Side-chain substitutions in a minibinder against an AIG2-like protein

The target was a gamma-glutamylcyclotransferase AIG2-like domain-containing protein from Lachnospiraceae.

Target sequence: MHQIFVYGTLLKGMYNYEIYCSAEDSYRQKAYVDGLLYSLKGRRYPALIEGKERIAGEIHEVSEQTLKKIDELESYFGEGHPENEYDKKFVMAYAEDGSEIGEVPVYFYNIRNEKNRALLDQRITCNDYRKYVE

Starting minibinder sequence: MNLSRQKALRVFSQVVKQFGGLIDAEKITLEEFKELVKEAVEILSILPSFEGVEPSEEDFKKIFELFLEEMQ

The two are predicted to dock like this:
Amino acid sequence: MHQIFVYGTLLKGMYNYEIYCSAEDSYRQKAYVDGLLYSLKGRRYPALIEGKERIAGEIHEVSEQTLKKIDELESYFGEGHPENEYDKKFVMAYAEDGSEIGEVPVYFYNIRNEKNRALLDQRITCNDYRKYVE
Amino acid sequence: MNLSRQKALRVFSQVVKQFGGLIDAEKITLEEFKELVKEAVEILSILPSFEGVEPSEEDFKKIFELFLEEMQ
């Protein structure tokens, strides 16, 4: 089993959670990571980039098979791959009370690519994608 | 021409990422789904490996079958 932090369409109750998570996969807890959350032009999913704001999300525990499917969903082909839409990076996750949970992998939007950068739209200032789409 | 399995899965993932919350799998037809696939391929066309890619009729059917299977 692998832990991941999700902040977009894989949040529990969101459509991609229902598609990609099997009976072995489970929601663990609400969590927060440091970053900046953006909408993307012409896309129905968000982008997380590096930053200092607390971004709301969830830690899920998933099988290795589920993790590989999520890598495909996020267009992550391996560390440093130039065609990655998102990069997988380990960062500290925090609980609601501010205490450290531990380092977890998170899918950060690849801004090394100029075409990807050009799609950044507006800051999601509430820092919570579930609330943003409600 | 037929897409490789890897490219077909990548197109499927893009359809789900972009449109997954908007599709009624019980009502969508293959012809309606093909339009979503075309948009997903256009989105992916910013990548060199997808430049000029045009799915065949068989590719559309394969991707549609993947979608119906996953969407239940």

Every structure and binding outcome described here was computed, not measured.

Round 1 applied Q18M to helix 1 of the starting design, the initial running best. The glutamine had hydrogen-bonded to the backbone of target G42 and R44 and rested against R43. Predicted affinity decreased, and the variant, which had no reliable bound arrangement, was dropped. Methionine has a similar length but no amide, so the lost hydrogen bonds were the likely cause.

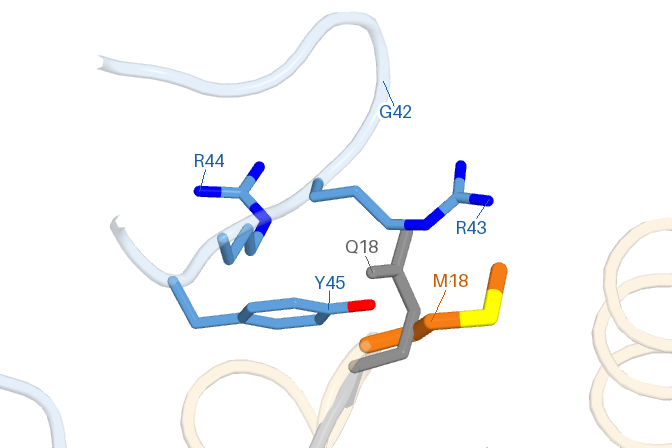
Q18M beside target G42, R43, R44 and Y45, with the old side chain in gray, the new one in orange and target residues in blue. In every panel, a dashed line is a polar contact in that particular model; the description keeps to bonds found in a majority of the models.

In round 2, V16A shortened a helix 1 residue that only grazed target N16, I19 and Y20. The modelled interaction stayed about the same, and valine was retained. The alanine sat against target Y20, while binder S13 gained contact with target L73. These contacts may have made up for what little the larger side chain had supplied.

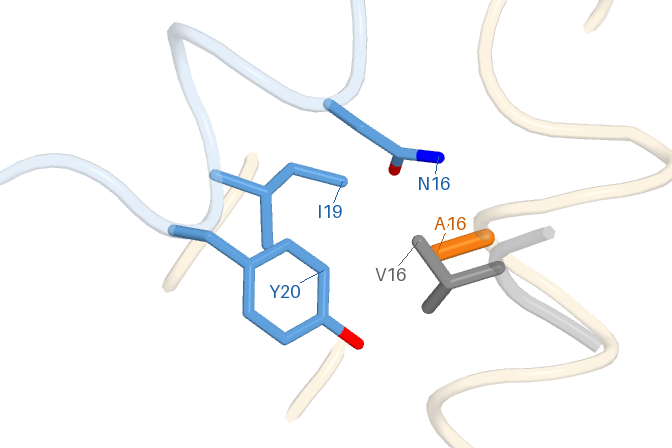
V16A with target N16, I19 and Y20.

Round 3 tested G21D, at a helix 1 glycine in faint contact with target Y15. The variant was predicted to bind more weakly and was set aside. It could not be placed on the target with confidence. Perhaps there was too little room for a side chain here, particularly a charged one that is costly to shield from water.

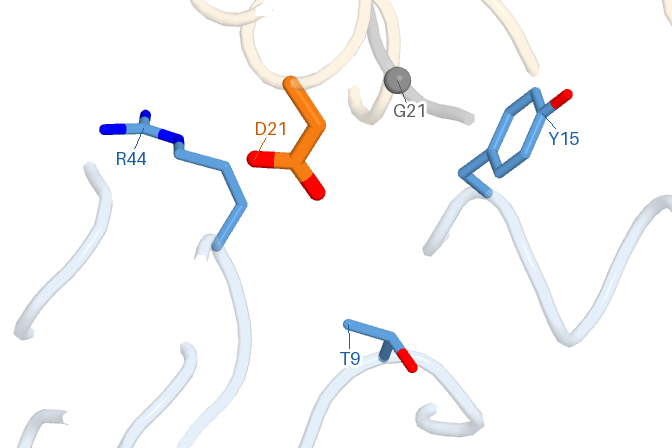
G21D with target T9, Y15 and R44.

A8L, in round 4, enlarged a helix 1 residue that had no consistent contact with the target. Predicted affinity was essentially unchanged, so alanine stayed. Leucine found no steady partner either, which probably explains the neutral result. Elsewhere, binder R10 gained packing against target S75 and the backbone of binder Q18 hydrogen-bonded to target R44, without evident benefit.

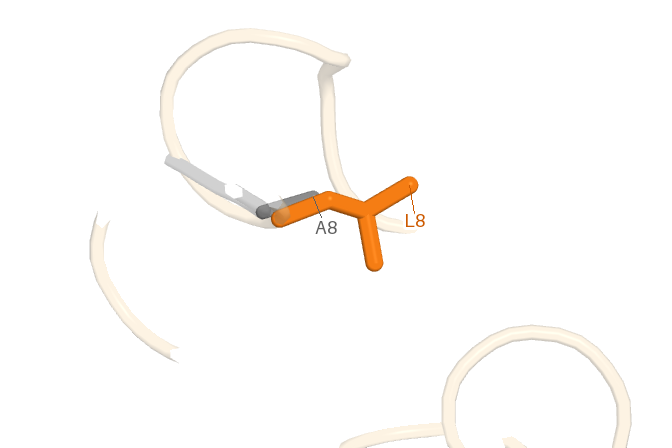
A8L, with no target residue near enough to be drawn.

Round 5 introduced L47K in the loop after helix 2, where the leucine lay against target E83. The substitution was predicted to weaken binding and was not kept. No dependable complex emerged, although lysine might seem a natural partner for glutamate. An exposed salt bridge often contributes little, and a flexible, charged chain may have been a poor replacement for leucine's packing surface.

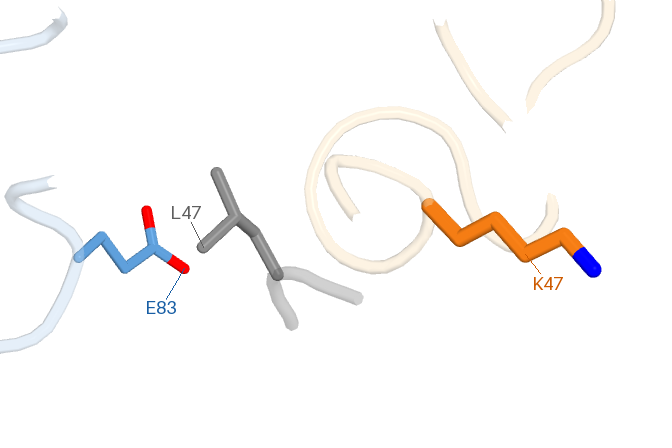
L47K near target E83, with the variant overlaid on the earlier design's pose.

In round 6, Q14F replaced a helix 1 glutamine that hydrogen-bonded to target Y45. The modelled interaction got weaker, and glutamine remained. The variant's position on the target was uncertain. Phenylalanine can pack with tyrosine, but it could not reproduce the hydrogen bond, and its rigid ring may have crowded the site.

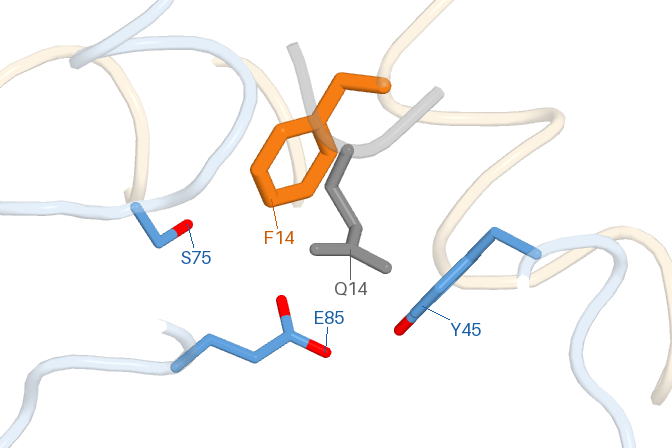
Q14F with target Y45, S75 and E85.

Round 7 made the substitution K17W in helix 1. The lysine lay along target Y45 and L73, donated a hydrogen bond to the L73 backbone and formed a salt bridge with target E85. Predicted affinity decreased, leaving the running best as it was. No convincing bound structure was obtained. Tryptophan offers ample nonpolar surface, but its bulk and lack of charge probably made it a poor fit.

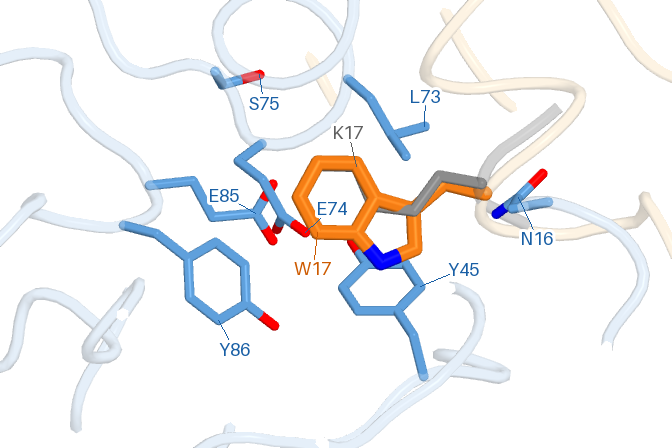
K17W overlaid on the earlier design's pose, among target residues including Y45, L73, E74 and E85.

Round 8 tried K17T at the same lysine, with its contacts to target Y45, L73 and E85. This was also predicted to diminish binding and was discarded, again without a trustworthy placement. Threonine is short and uncharged. Taken with the tryptophan result, this suggested that the site favored a long, slender chain ending in a positive charge.

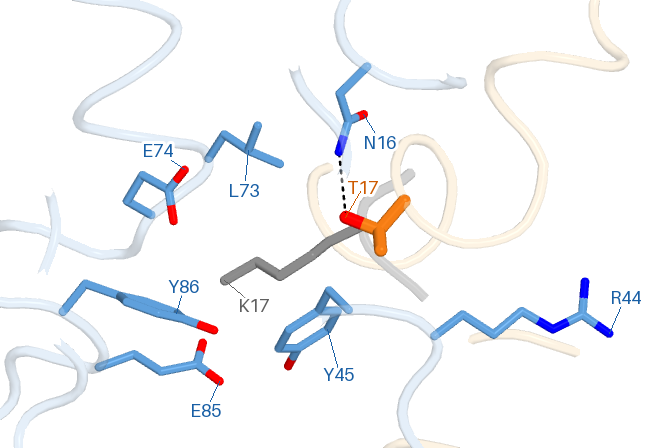
K17T among target residues including Y45, L73, E74 and E85.

In round 9, L22A trimmed a helix 1 leucine that leaned on target R44. The variant was predicted to bind about as tightly as the running best and did not replace it. Alanine scarcely reached R44, while binder R10 gained packing with target S75 and a salt bridge to target E85. Either the leucine contributed little or these gains offset its loss.

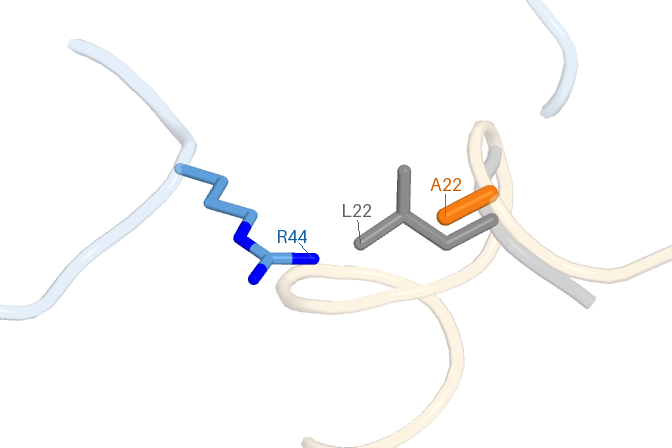
L22A with target R44.

Round 10 tested S49N in the loop after helix 2. The serine hydrogen-bonded to target E83 through both its backbone and its side chain. The modelled interaction weakened, and serine was kept. The variant's contacts could not be assigned reliably, but the longer asparagine may have been unable to meet E83 at the same distance as the backbone did.

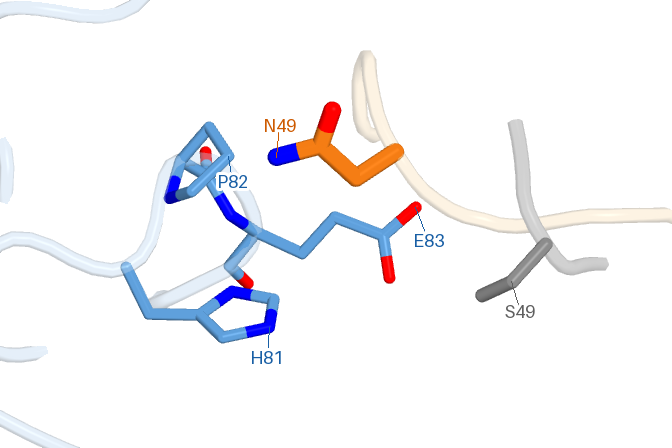
S49N overlaid on the earlier design's pose, with target H81, P82 and E83.

L22Q, in round 11, put a polar side chain in place of the leucine resting on target R44. Predicted affinity hardly moved, and the starting design remained the running best. The glutamine hydrogen-bonded to R44. With leucine, alanine and glutamine all faring alike, binder position 22 appeared to be a tolerant part of the interface.

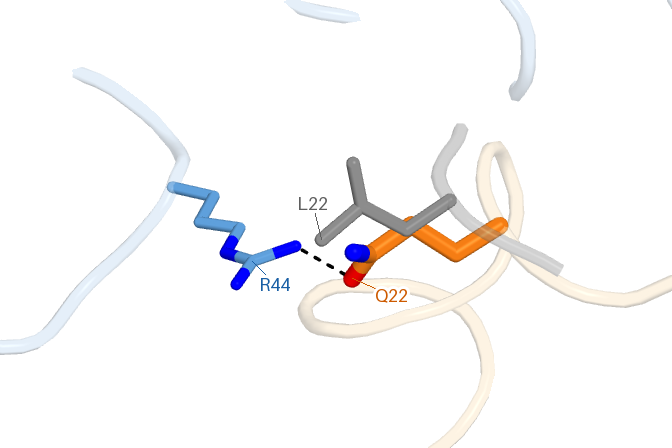
L22Q with target R44.

Round 12 introduced I43M in helix 2, where the isoleucine was in contact with target R43. The variant was predicted to bind more tightly and became the running best. Methionine preserved the packing, its backbone now hydrogen-bonded to R43, and binder R10 gained packing against target S75. An unbranched, flexible side chain may have let the arginine settle closer to the binder's main chain.

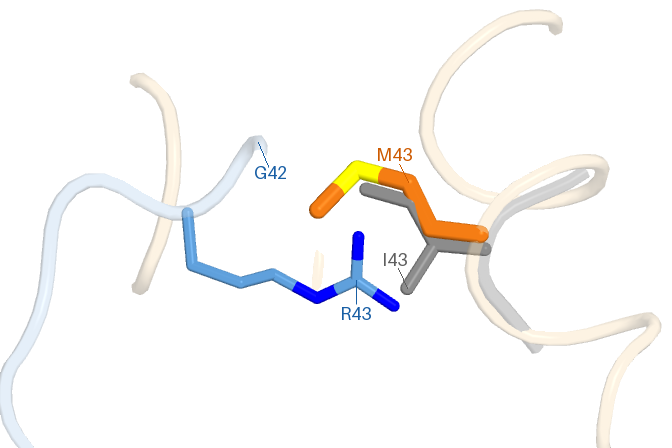
I43M with target G42 and R43.

In round 13, G20I was made in the design carrying M43, in which this helix 1 glycine just brushed target Y15. Predicted affinity decreased sharply, and the substitution was rejected. No well-defined complex was predicted. The branched side chain probably obstructed the helix's close approach to Y15, a reminder that a residue with little contact can matter for the space it leaves.

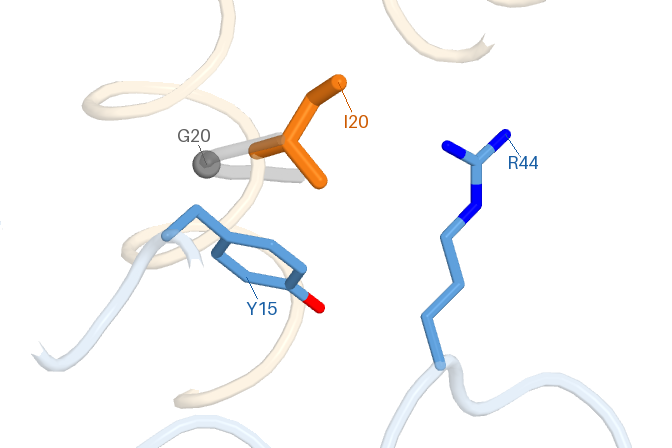
G20I with target Y15 and R44.

Round 14 applied M43D to the helix 2 methionine, which lay against target R43 and hydrogen-bonded to it through the binder backbone. The substitution was predicted to weaken binding, so methionine stayed. The aspartate variant had no secure placement, despite carrying a charge opposite to arginine's. Since isoleucine and methionine both did better, nonpolar packing against R43 seemed to matter more than charge pairing.

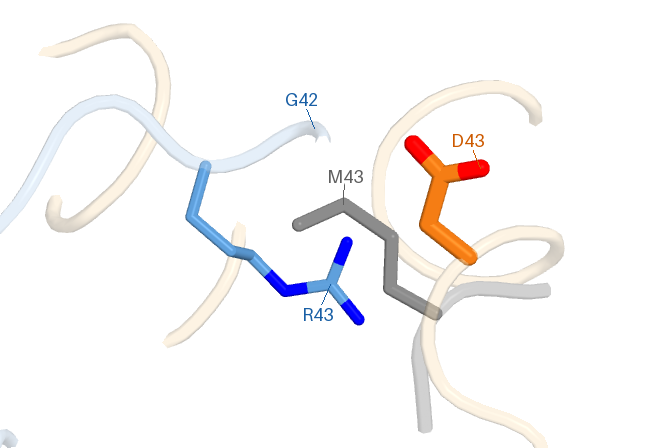
M43D with target G42 and R43.

S49Y, in round 15, exchanged the loop serine whose backbone and hydroxyl both engaged target E83. The variant was predicted to bind more weakly and was not carried forward. Its bound geometry was unresolved. Tyrosine also has a hydroxyl but holds it far from the main chain, so, as with asparagine, the extra length probably spoiled the compact fit around E83.

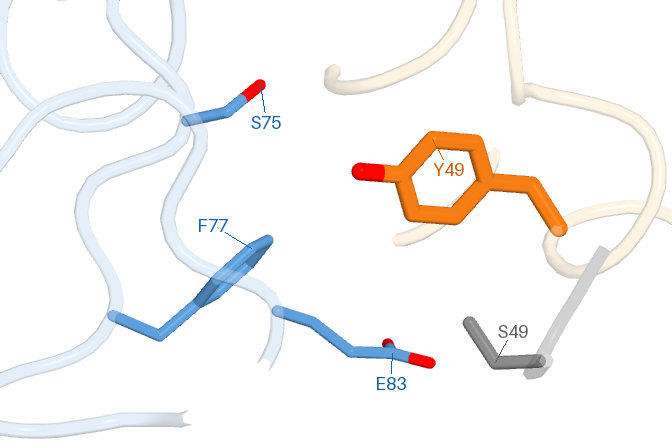
S49Y overlaid on the earlier design's pose, with target S75, F77 and E83.

Round 16 tested E70I in helix 3, at a glutamate that formed a salt bridge with target K69. The modelled interaction was about as strong as before, and glutamate was retained. Isoleucine made contact with target I19 instead, apparently trading an ionic interaction for a nonpolar one of similar value.

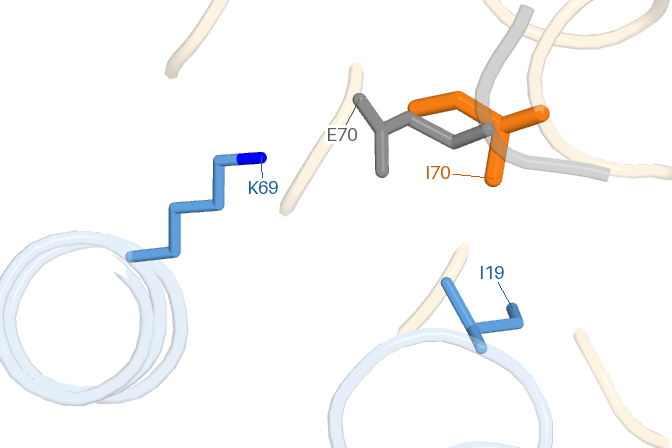
E70I with target I19 and K69.

In round 17, L47Y replaced the loop leucine that rested against target E83. Predicted affinity increased greatly, and this variant, carrying both M43 and Y47, became the running best. Tyrosine maintained the E83 contact and also reached target N116, adding packing and a hydrogen bond, although binder R10 lost its hydrogen bond and packing with target S75. The ring probably supplied a broad surface that lysine had lacked while presenting its hydroxyl to a new partner.

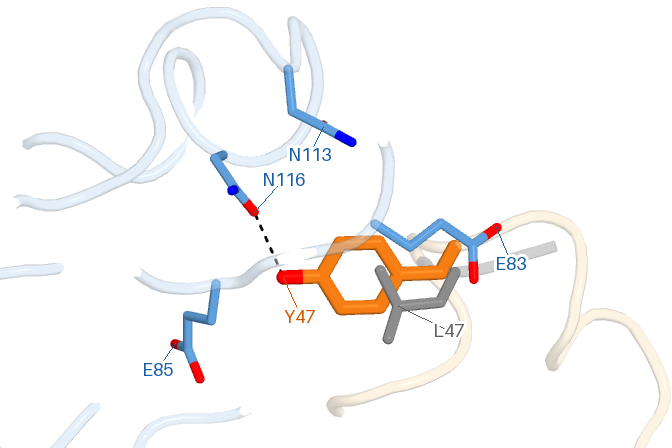
L47Y with target E83, E85, N113 and N116.

Round 18 introduced F12R in helix 1, where the phenylalanine made only glancing contact with target Y20. The substitution was predicted to boost binding and was kept. Arginine formed a salt bridge with target E72. Meanwhile, binder E70 gave up its salt bridge to target K69 and instead hydrogen-bonded to and packed against target Y20. Replacing an underused ring with a charge partner was the likely benefit, though the shift at E70 may have contributed.

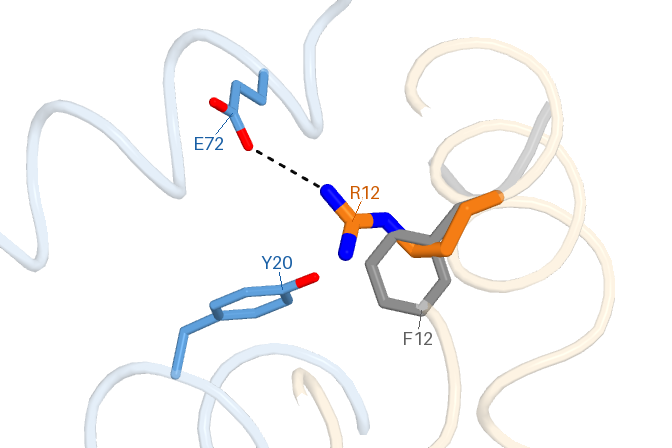
F12R with target Y20 and E72.

The best design overall combined F12R, I43M and L47Y. It was predicted to bind far more tightly than the starting design, and its interface was modelled with confidence.

Final sequence: MNLSRQKALRVRSQVVKQFGGLIDAEKITLEEFKELVKEAVEMLSIYPSFEGVEPSEEDFKKIFELFLEEMQ

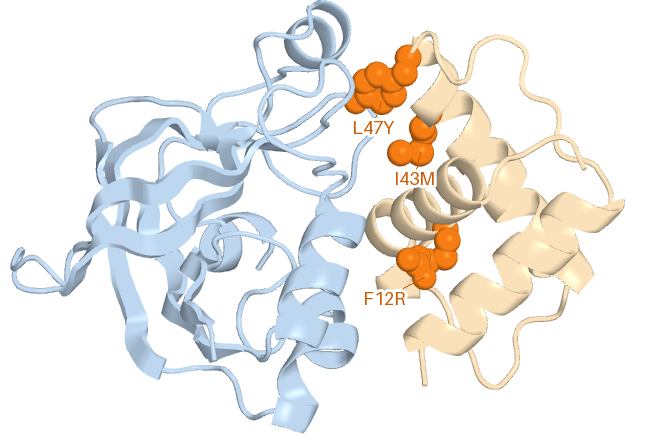
The whole final complex, with the target in pale blue, the binder in pale orange and the side chains that differ from the start as orange spheres.

For this target, the predictions favor a first helix that carries well-placed polar side chains. Binder Q14 hydrogen-bonded to target Y45, and binder Q18 to the backbone of target G42 and R44. Binder K17 combined packing against target Y45 and L73 with salt bridges to target E74 and E85 in the final design. Arginine is preferred to phenylalanine at binder position 12, within reach of target E72. Beyond that helix, the predictions favor a flexible nonpolar methionine at position 43 against target R43, a tyrosine at 47 spanning target E83 and N116, and a small serine at 49 hydrogen-bonding to E83.

The predictions argue against replacing the binder's glutamines at 14 and 18 with nonpolar residues, giving up the lysine at 17, enlarging the serine at 49, or putting bulk at glycine 20 or an acid at glycine 21, both near target Y15. Opposite charge alone was a poor guide, since lysine at 47 and aspartate at 43 each replaced a packing residue and lowered predicted affinity. Binder positions 8, 16, 22 and 70 accepted the substitutions tried with little predicted change, and so appear to offer the most freedom.